Researcher: How does an antibody grip a site whose exposed loops mix acidic side chains and bare backbone with a few hydrophobic patches? The target is a streptococcal YCII-related domain-containing protein.

Target sequence: MNDNAKKMAEKPIETNAFLISTQLKNVEISPEILEKEYEVSNRWHEEGLIENLFARVENDALGGGILVMRVKTLEEAEARMSELPLAPYFEKIDYEAIDKIY

Starting antibody Fv: VH: QVQLVQSGAEVRKPGASVTVSCKTSGYTFTSNLIVWVRQAPGQGLEWMGVIYIFGDEIYFAQKFKGRVTLTRDTSTSTVFMELSSLRSDDTAIYYCARREPTKGRYSSGSFLAFWGQGTLVTVSS VL: DIVMTQSPLSLPVTPGEAASISCRSSQSVQSFLGYKFLDWYLQKPGQSPQLLIYLASNRATGVPHRFSGSGSGTEFTLKISRVEAEDVGVYYCMQSLKGYTFGQGTKVEIK

Computed backbone of the complex, before any changes:
Amino acid sequence: MNDNAKKMAEKPIETNAFLISTQLKNVEISPEILEKEYEVSNRWHEEGLIENLFARVENDALGGGILVMRVKTLEEAEARMSELPLAPYFEKIDYEAIDKIY
Amino acid sequence: QVQLVQSGAEVRKPGASVTVSCKTSGYTFTSNLIVWVRQAPGQGLEWMGVIYIFGDEIYFAQKFKGRVTLTRDTSTSTVFMELSSLRSDDTAIYYCARREPTKGRYSSGSFLAFWGQGTLVTVSS
Amino acid sequence: DIVMTQSPLSLPVTPGEAASISCRSSQSVQSFLGYKFLDWYLQKPGQSPQLLIYLASNRATGVPHRFSGSGSGTEFTLKISRVEAEDVGVYYCMQSLKGYTFGQGTKVEIK
């Protein structure tokens, strides 16, 4: 049994994070709002709330984001996402409960 | 077809205000941004301000902050630029402009592909 | 506001010769995603400005291949490989990272 399999056997899979995918509305978004957005996401990363942030690329432009958020409930994930400067600009937000294996 | 049609020439005295309108067509109004640029006689292009319609966000060049007001009327797809406390050096052609409105594009840069015809504002005593 | 500085301000050219216009910004006009928010516009006599180059190096629709743009950070160049009579006018660089500030313009004319 390899080291990863031993870690899985010691602990059951449970909801420990959310994979969050966003799509932006097809509207003009100011650089000022985008700057504020990345200030918040950078702070979240420094605090350990999120592991990463990926920009969706759509027609060589920003199409949305993909991130992993370390919260245990959908309600917490939704509350945090509503704080974002881009919140009014999301056409769609998808949430998937996940657990990190390695 | 995207079009930007501006209101006609204006003459004003120093200290007055002027409003230039910019009627847009050929794309969804609320997804737009509109940039205002002026050009004094024999001079270069000078940015004045921008309005992002959806978010109702308005930003001004530092020189014009406090004297320029940008508003919109969604029912007529029109943006308005008001310049107050006019001076003789405000005599210029005023342009509205916007970027190309293609579906699936978000502003990662604002290249001004479409320009209005310009509006001459003359300020004289 | 980001200040844009063009050189030269006047550029007399002979038809068929190459021309080069430089543009320098007071701070980088590259976004954190690497996009170069630098455009080039041509204003022909008596006309509204028209887009030539966007994002430093992309030709707008209908712009002849004799026009090319290059550069990064704070320094950008527009080149015309063989100037034609129809190319006369005032060329402006513009940054769109913070606001929409223009260079002073470069007047290209046939000598």

Modeller: Every structure and binding effect here is computed, not measured. HC and LC mark the antibody's heavy and light chains, each numbered sequentially; unmarked residues are the target's. Initially, HC Arg99 forms a salt bridge with Glu28, HC aromatics cover the surrounding loop, and LC Tyr35 hydrogen-bonds to the Asp60 backbone. Each variant is built on and compared with the reference, the best design so far.

Researcher: What about HC Leu33Phe + Glu57Arg? The leucine rests against Glu28; the glutamate touches Ile33 and hydrogen-bonds to Ser30.

Modeller: The pair is predicted to be harmful. No reliable binding geometry emerges, so crowding and charge reversal are only possible explanations.

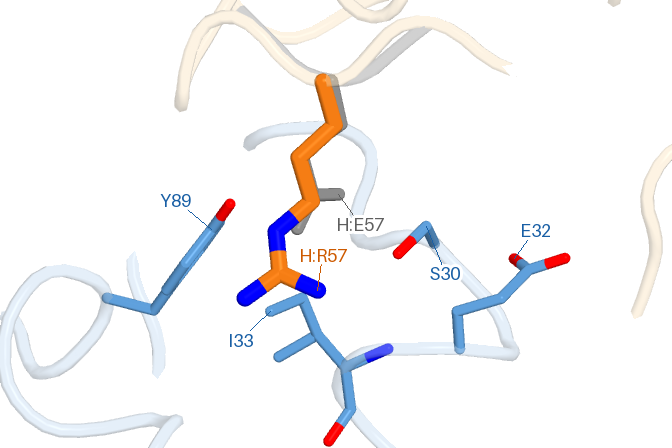
HC Glu57Arg is overlaid on the earlier pose near Ser30 and Ile33, with the old side chain gray, the new orange and target residues blue. Each close-up shows one of several predicted models, with close polar atoms joined by dashes; the description keeps to bonds found in a majority of the models.

Researcher: And HC Tyr52Gln + Arg105Asn? The tyrosine lies along Glu28, Ile29 and Ser30, while the arginine grazes Asn26.

Modeller: This scores below the reference. Lost aromatic packing may matter, but the variant's placement is uncertain.

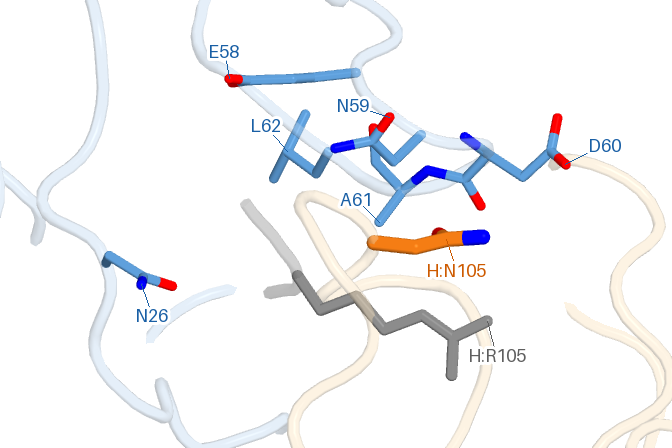
HC Arg105Asn is overlaid on the earlier pose near Asn26, Glu58 and Asp60.

Researcher: HC Tyr59Arg + Arg99Tyr? That tyrosine hydrogen-bonds to Ser30 and contacts Glu32; the arginine pairs with Glu28.

Modeller: A predicted loss, without a trustworthy pose. Removing the salt bridge is one plausible cause.

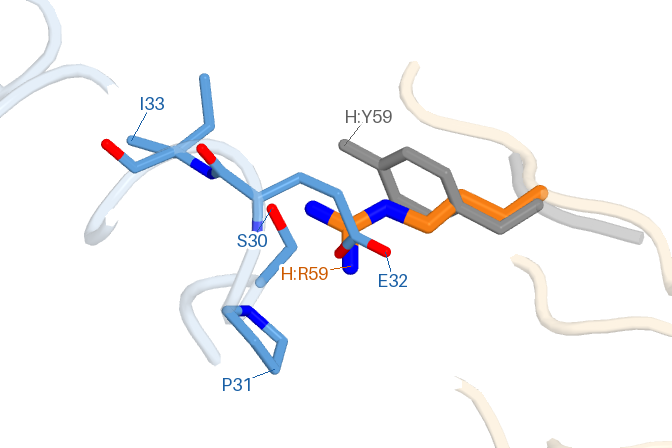
HC Tyr59Arg is overlaid on the earlier pose near Ser30 and Glu32.

Researcher: HC Tyr52Phe + Gly104His? The ring covers Glu28 through Ser30, and the glycine skims Asn26, Glu58 and Asn59.

Modeller: It is predicted to be harmless, and the reference stays. Phenylalanine keeps that packing and adds Pro31, while histidine meets Asp60. The hydroxyl appears dispensable.

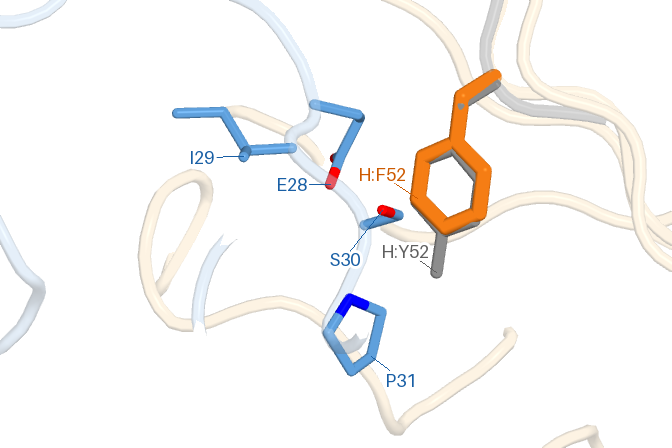
HC Tyr52Phe is shown beside Glu28 through Pro31.

Researcher: HC Tyr106Phe + Ser108Leu? The tyrosine contacts Leu24 and Leu62; the serine brushes Asp60 and Ala61.

Modeller: Together they are predicted to be damaging. The modelled complex is too uncertain to say why.

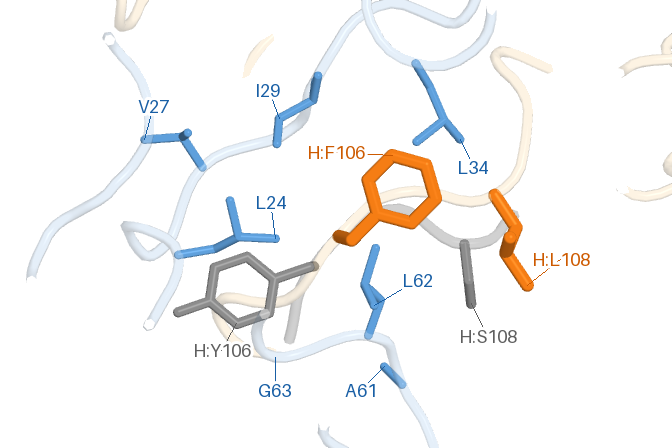
HC Tyr106Phe + Ser108Leu is shown with Leu24, Ala61 and Leu62.

Researcher: HC Leu33Ala + Thr102Val? The leucine sits against Glu28, and the threonine just reaches Asn26.

Modeller: A predicted gain, and both carry forward. The alanine's backbone hydrogen-bonds to Glu28; the valine has no stable contact. The pose shifts, bringing HC Phe54 onto Pro88, HC Pro101 onto Glu28 and HC Lys103 onto Asp60, while LC Phe32 leaves Tyr38. The smaller side chain may let Glu28 settle closer.

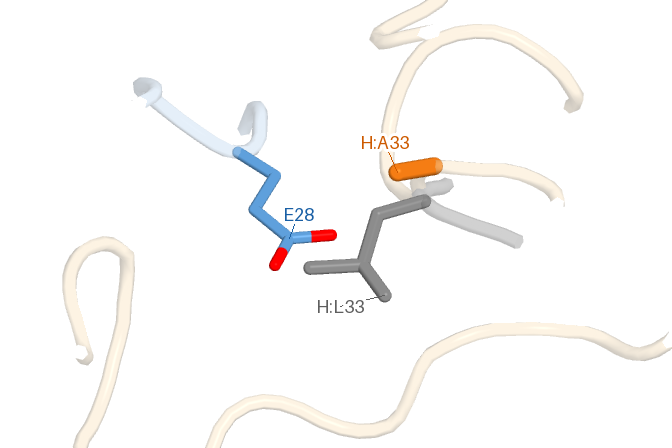
HC Leu33Ala is shown beside Glu28.

Researcher: HC Tyr59Phe + Tyr106Arg? The first tyrosine hydrogen-bonds to Ser30; the second now touches Ser30, Pro31 and Leu34.

Modeller: This is predicted to be tolerated, leaving the reference unchanged. Phenylalanine retains packing without the hydrogen bond, and arginine makes only glancing contacts. Neither tyrosine seems essential here.

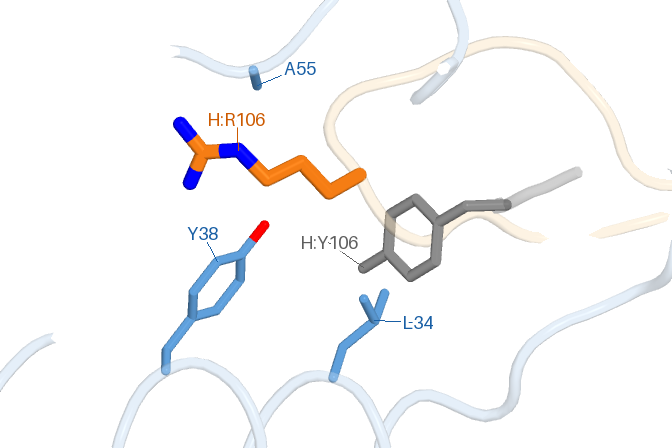
HC Tyr106Arg is shown near Leu34 and Tyr38, with the old binder overlaid on the new pose.

Researcher: HC Thr30Glu + Tyr106Gln? The threonine grazes Val27 and Glu28, and the tyrosine still meets Ser30, Pro31 and Leu34.

Modeller: It scores above the reference and replaces it. Glutamate stays peripheral, glutamine lies against Leu34 and Leu62, and HC Lys103 gains a salt bridge to Asp60. A slimmer side chain may suit those leucines, though neither mutation is isolated.

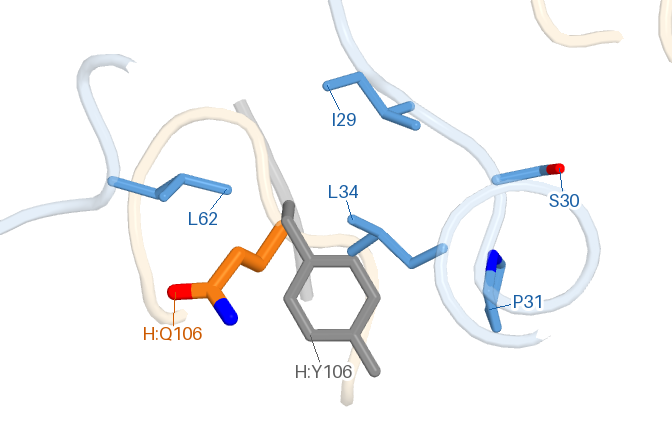
HC Tyr106Gln is shown with Pro31, Leu34 and Leu62.

Researcher: HC Phe54Tyr + Pro101Gly? The phenylalanine nestles among Lys25, Val27, Pro88 and Tyr89; the proline contacts Glu28.

Modeller: A predicted loss. Tyrosine hydrogen-bonds to the Pro88 backbone and glycine's backbone to Glu28, but the Asp60 salt bridge disappears. The new bonds may not repay burying a hydroxyl or loosening the loop.

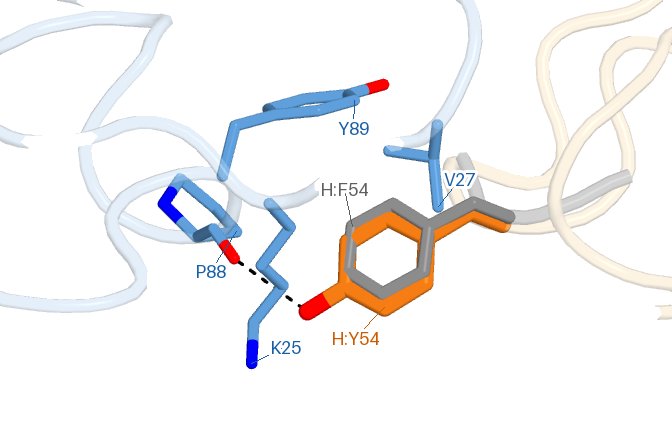
HC Phe54Tyr is shown among Lys25, Val27, Pro88 and Tyr89.

Researcher: HC Pro101Phe + Lys103Val? The proline touches Glu28, while the lysine holds Asp60 by both charge and backbone.

Modeller: This is predicted to be very damaging. Phenylalanine still contacts Glu28, but valine only brushes Ala61. Losing the hold on Asp60 probably contributes.

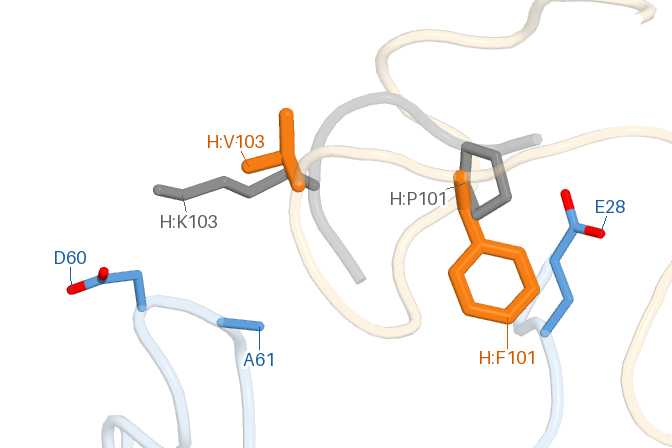
HC Pro101Phe + Lys103Val is shown with Glu28, Asp60 and Ala61.

Researcher: HC Ser31Gln + Glu57Asp? The serine pairs backbone to backbone with Glu28; the glutamate now just contacts Ile33.

Modeller: The pair is predicted to be advantageous and joins the reference. Glutamine keeps the backbone bond and reaches Asn26. Aspartate touches Ser30 and hydrogen-bonds to Tyr89, perhaps because its shorter chain positions the carboxylate better. Either could contribute.

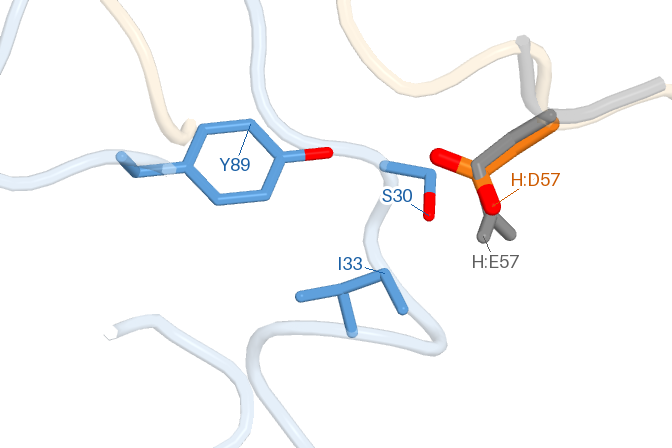
HC Glu57Asp is shown with Ser30, Ile33 and Tyr89.

Researcher: HC Phe54Met + Tyr59Asp? The phenylalanine occupies the patch around Val27; the tyrosine hydrogen-bonds to Ser30 and Glu32.

Modeller: A large predicted loss. Methionine misses Pro88, and the new aspartate finds no lasting partner. HC Asp57 loses its Tyr89 bond and approaches Glu32, so repulsion may compound poorer packing.

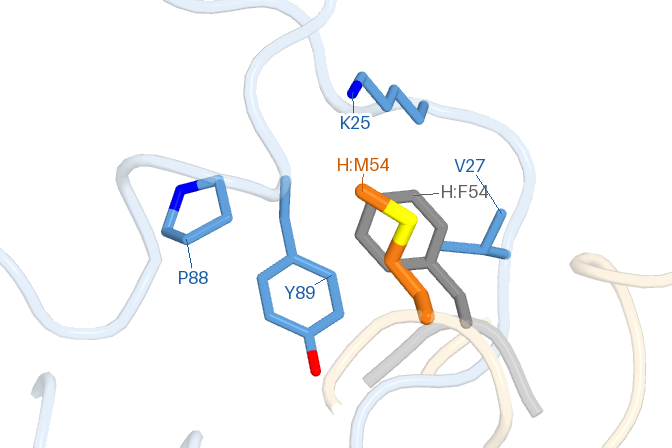
HC Phe54Met is shown among Lys25, Val27, Pro88 and Tyr89.

Researcher: HC Phe54Pro + Arg105Tyr? The ring fills that same patch. The arginine now bonds to the backbones of Leu24, Lys25, Ile29 and Leu62, and pairs with Glu58.

Modeller: It scores far below the reference. Proline keeps only Val27 and Tyr89, and tyrosine makes no steady contact. Dismantling the arginine's network is probably costly.

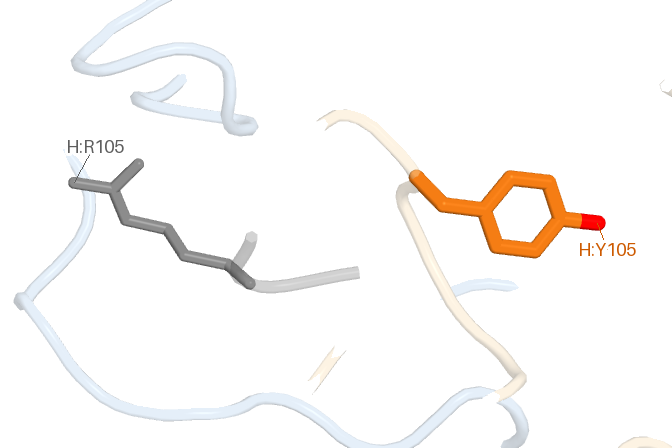
HC Arg105Tyr is shown with the old binder overlaid on the new pose and no target residue close enough to draw.

Researcher: HC Glu30Asp + Phe54Ile? The glutamate skims Val27 and Glu28, and the phenylalanine spans its patch from Lys25 across to Tyr89.

Modeller: This is predicted to be very harmful. Aspartate stays marginal; isoleucine gains a backbone bond to Tyr89 but loses Lys25. A branched chain may substitute poorly for a flat ring.

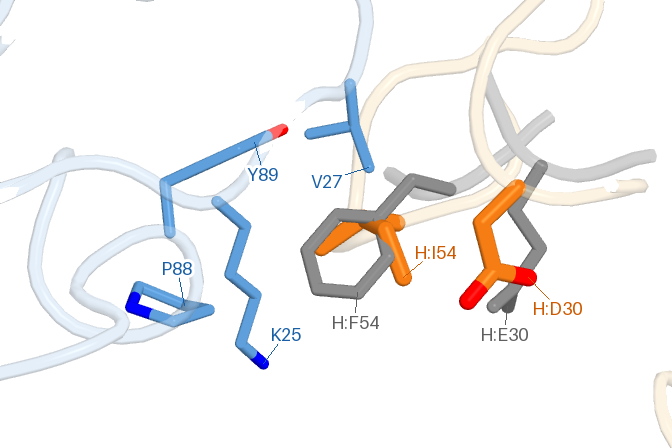
HC Glu30Asp + Phe54Ile is shown with Lys25, Val27 and Tyr89.

Researcher: HC Phe54Leu + Lys103Arg? The ring has the same partners, and the lysine hydrogen-bonds to the Asp60 backbone.

Modeller: The predicted loss is large. Leucine misses Lys25 and Pro88, and arginine merely grazes Ala61. Preserving hydrophobicity and charge seems insufficient.

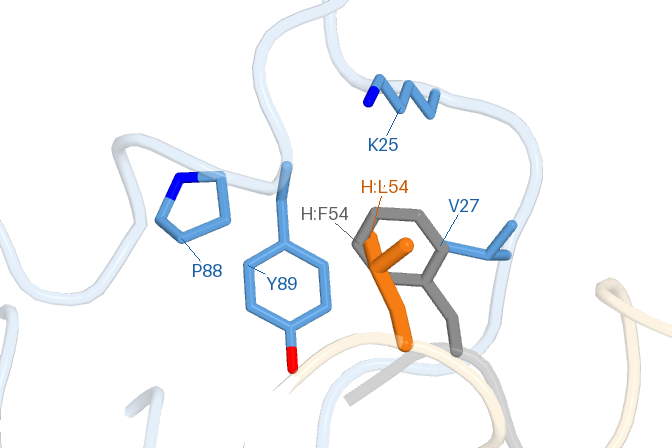
HC Phe54Leu is shown among Lys25, Val27, Pro88 and Tyr89.

Researcher: And HC Phe54Leu + Gln106Leu, replacing that ring and the glutamine against Leu34 and Leu62?

Modeller: It scores far below the reference. HC Leu106 adds Ile29, but HC Leu54 again misses Lys25 and Pro88. The shared mutation is the likelier culprit, though it never appears alone.

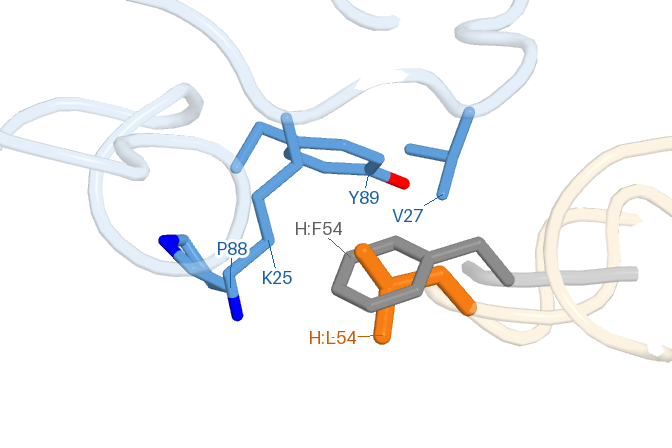
HC Phe54Leu in this variant is shown with Lys25, Val27, Pro88 and Tyr89.

Researcher: HC Ala33Ser + Asp57Thr? The alanine's backbone bonds to Glu28; the aspartate engages Ser30 and Tyr89.

Modeller: It is predicted to be strongly damaging. Serine adds a hydrogen bond to Glu28, but threonine scarcely reaches Tyr89, and HC Lys103 releases the Asp60 backbone. Those losses apparently outweigh the addition.

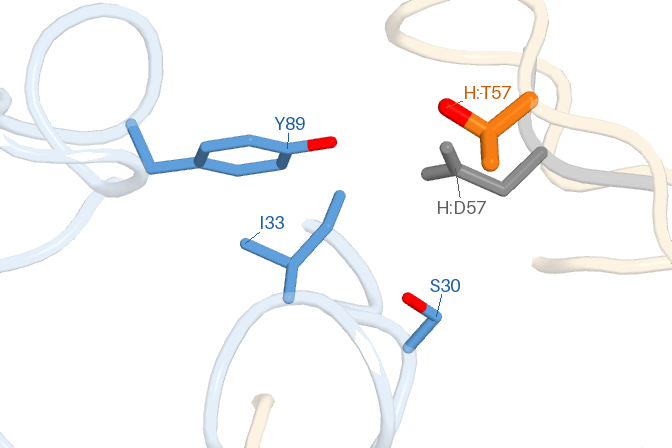
HC Asp57Thr is shown with Ser30, Ile33 and Tyr89.

Researcher: Which design is best overall?

Modeller: HC Thr30Glu + Ser31Gln + Leu33Ala + Glu57Asp + Thr102Val + Tyr106Gln scores far above the start, with moderate confidence in its predicted interface.

Final sequence: VH: QVQLVQSGAEVRKPGASVTVSCKTSGYTFEQNAIVWVRQAPGQGLEWMGVIYIFGDDIYFAQKFKGRVTLTRDTSTSTVFMELSSLRSDDTAIYYCARREPVKGRQSSGSFLAFWGQGTLVTVSS VL: DIVMTQSPLSLPVTPGEAASISCRSSQSVQSFLGYKFLDWYLQKPGQSPQLLIYLASNRATGVPHRFSGSGSGTEFTLKISRVEAEDVGVYYCMQSLKGYTFGQGTKVEIK

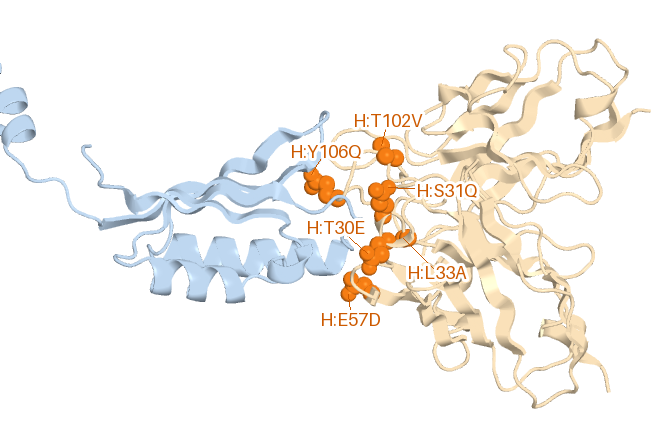
The final complex shows the target in pale blue, the binder in pale orange and mutated side chains as orange spheres.

Researcher: What does this target want from a binder?

Modeller: The predictions favor a heavy-chain interface that meets acids and exposed backbone with basic side chains: HC Arg99 at Glu28, HC Lys103 at Asp60, and HC Arg105 at Glu58 and nearby backbone. They favor phenylalanine at HC 54 for the hydrophobic patch, and aromatic rings at HC 52 and 59 around Ser30. Alanine at HC 33, aspartate at HC 57 and glutamines at HC 31 and 106 complete the fit.

Because mutations come in pairs, individual preferences remain inferences. The predictions argue against replacing HC Phe54, even conservatively, removing the basic anchors, placing more acid near Glu32, or trading established contacts for an extra hydrogen bond.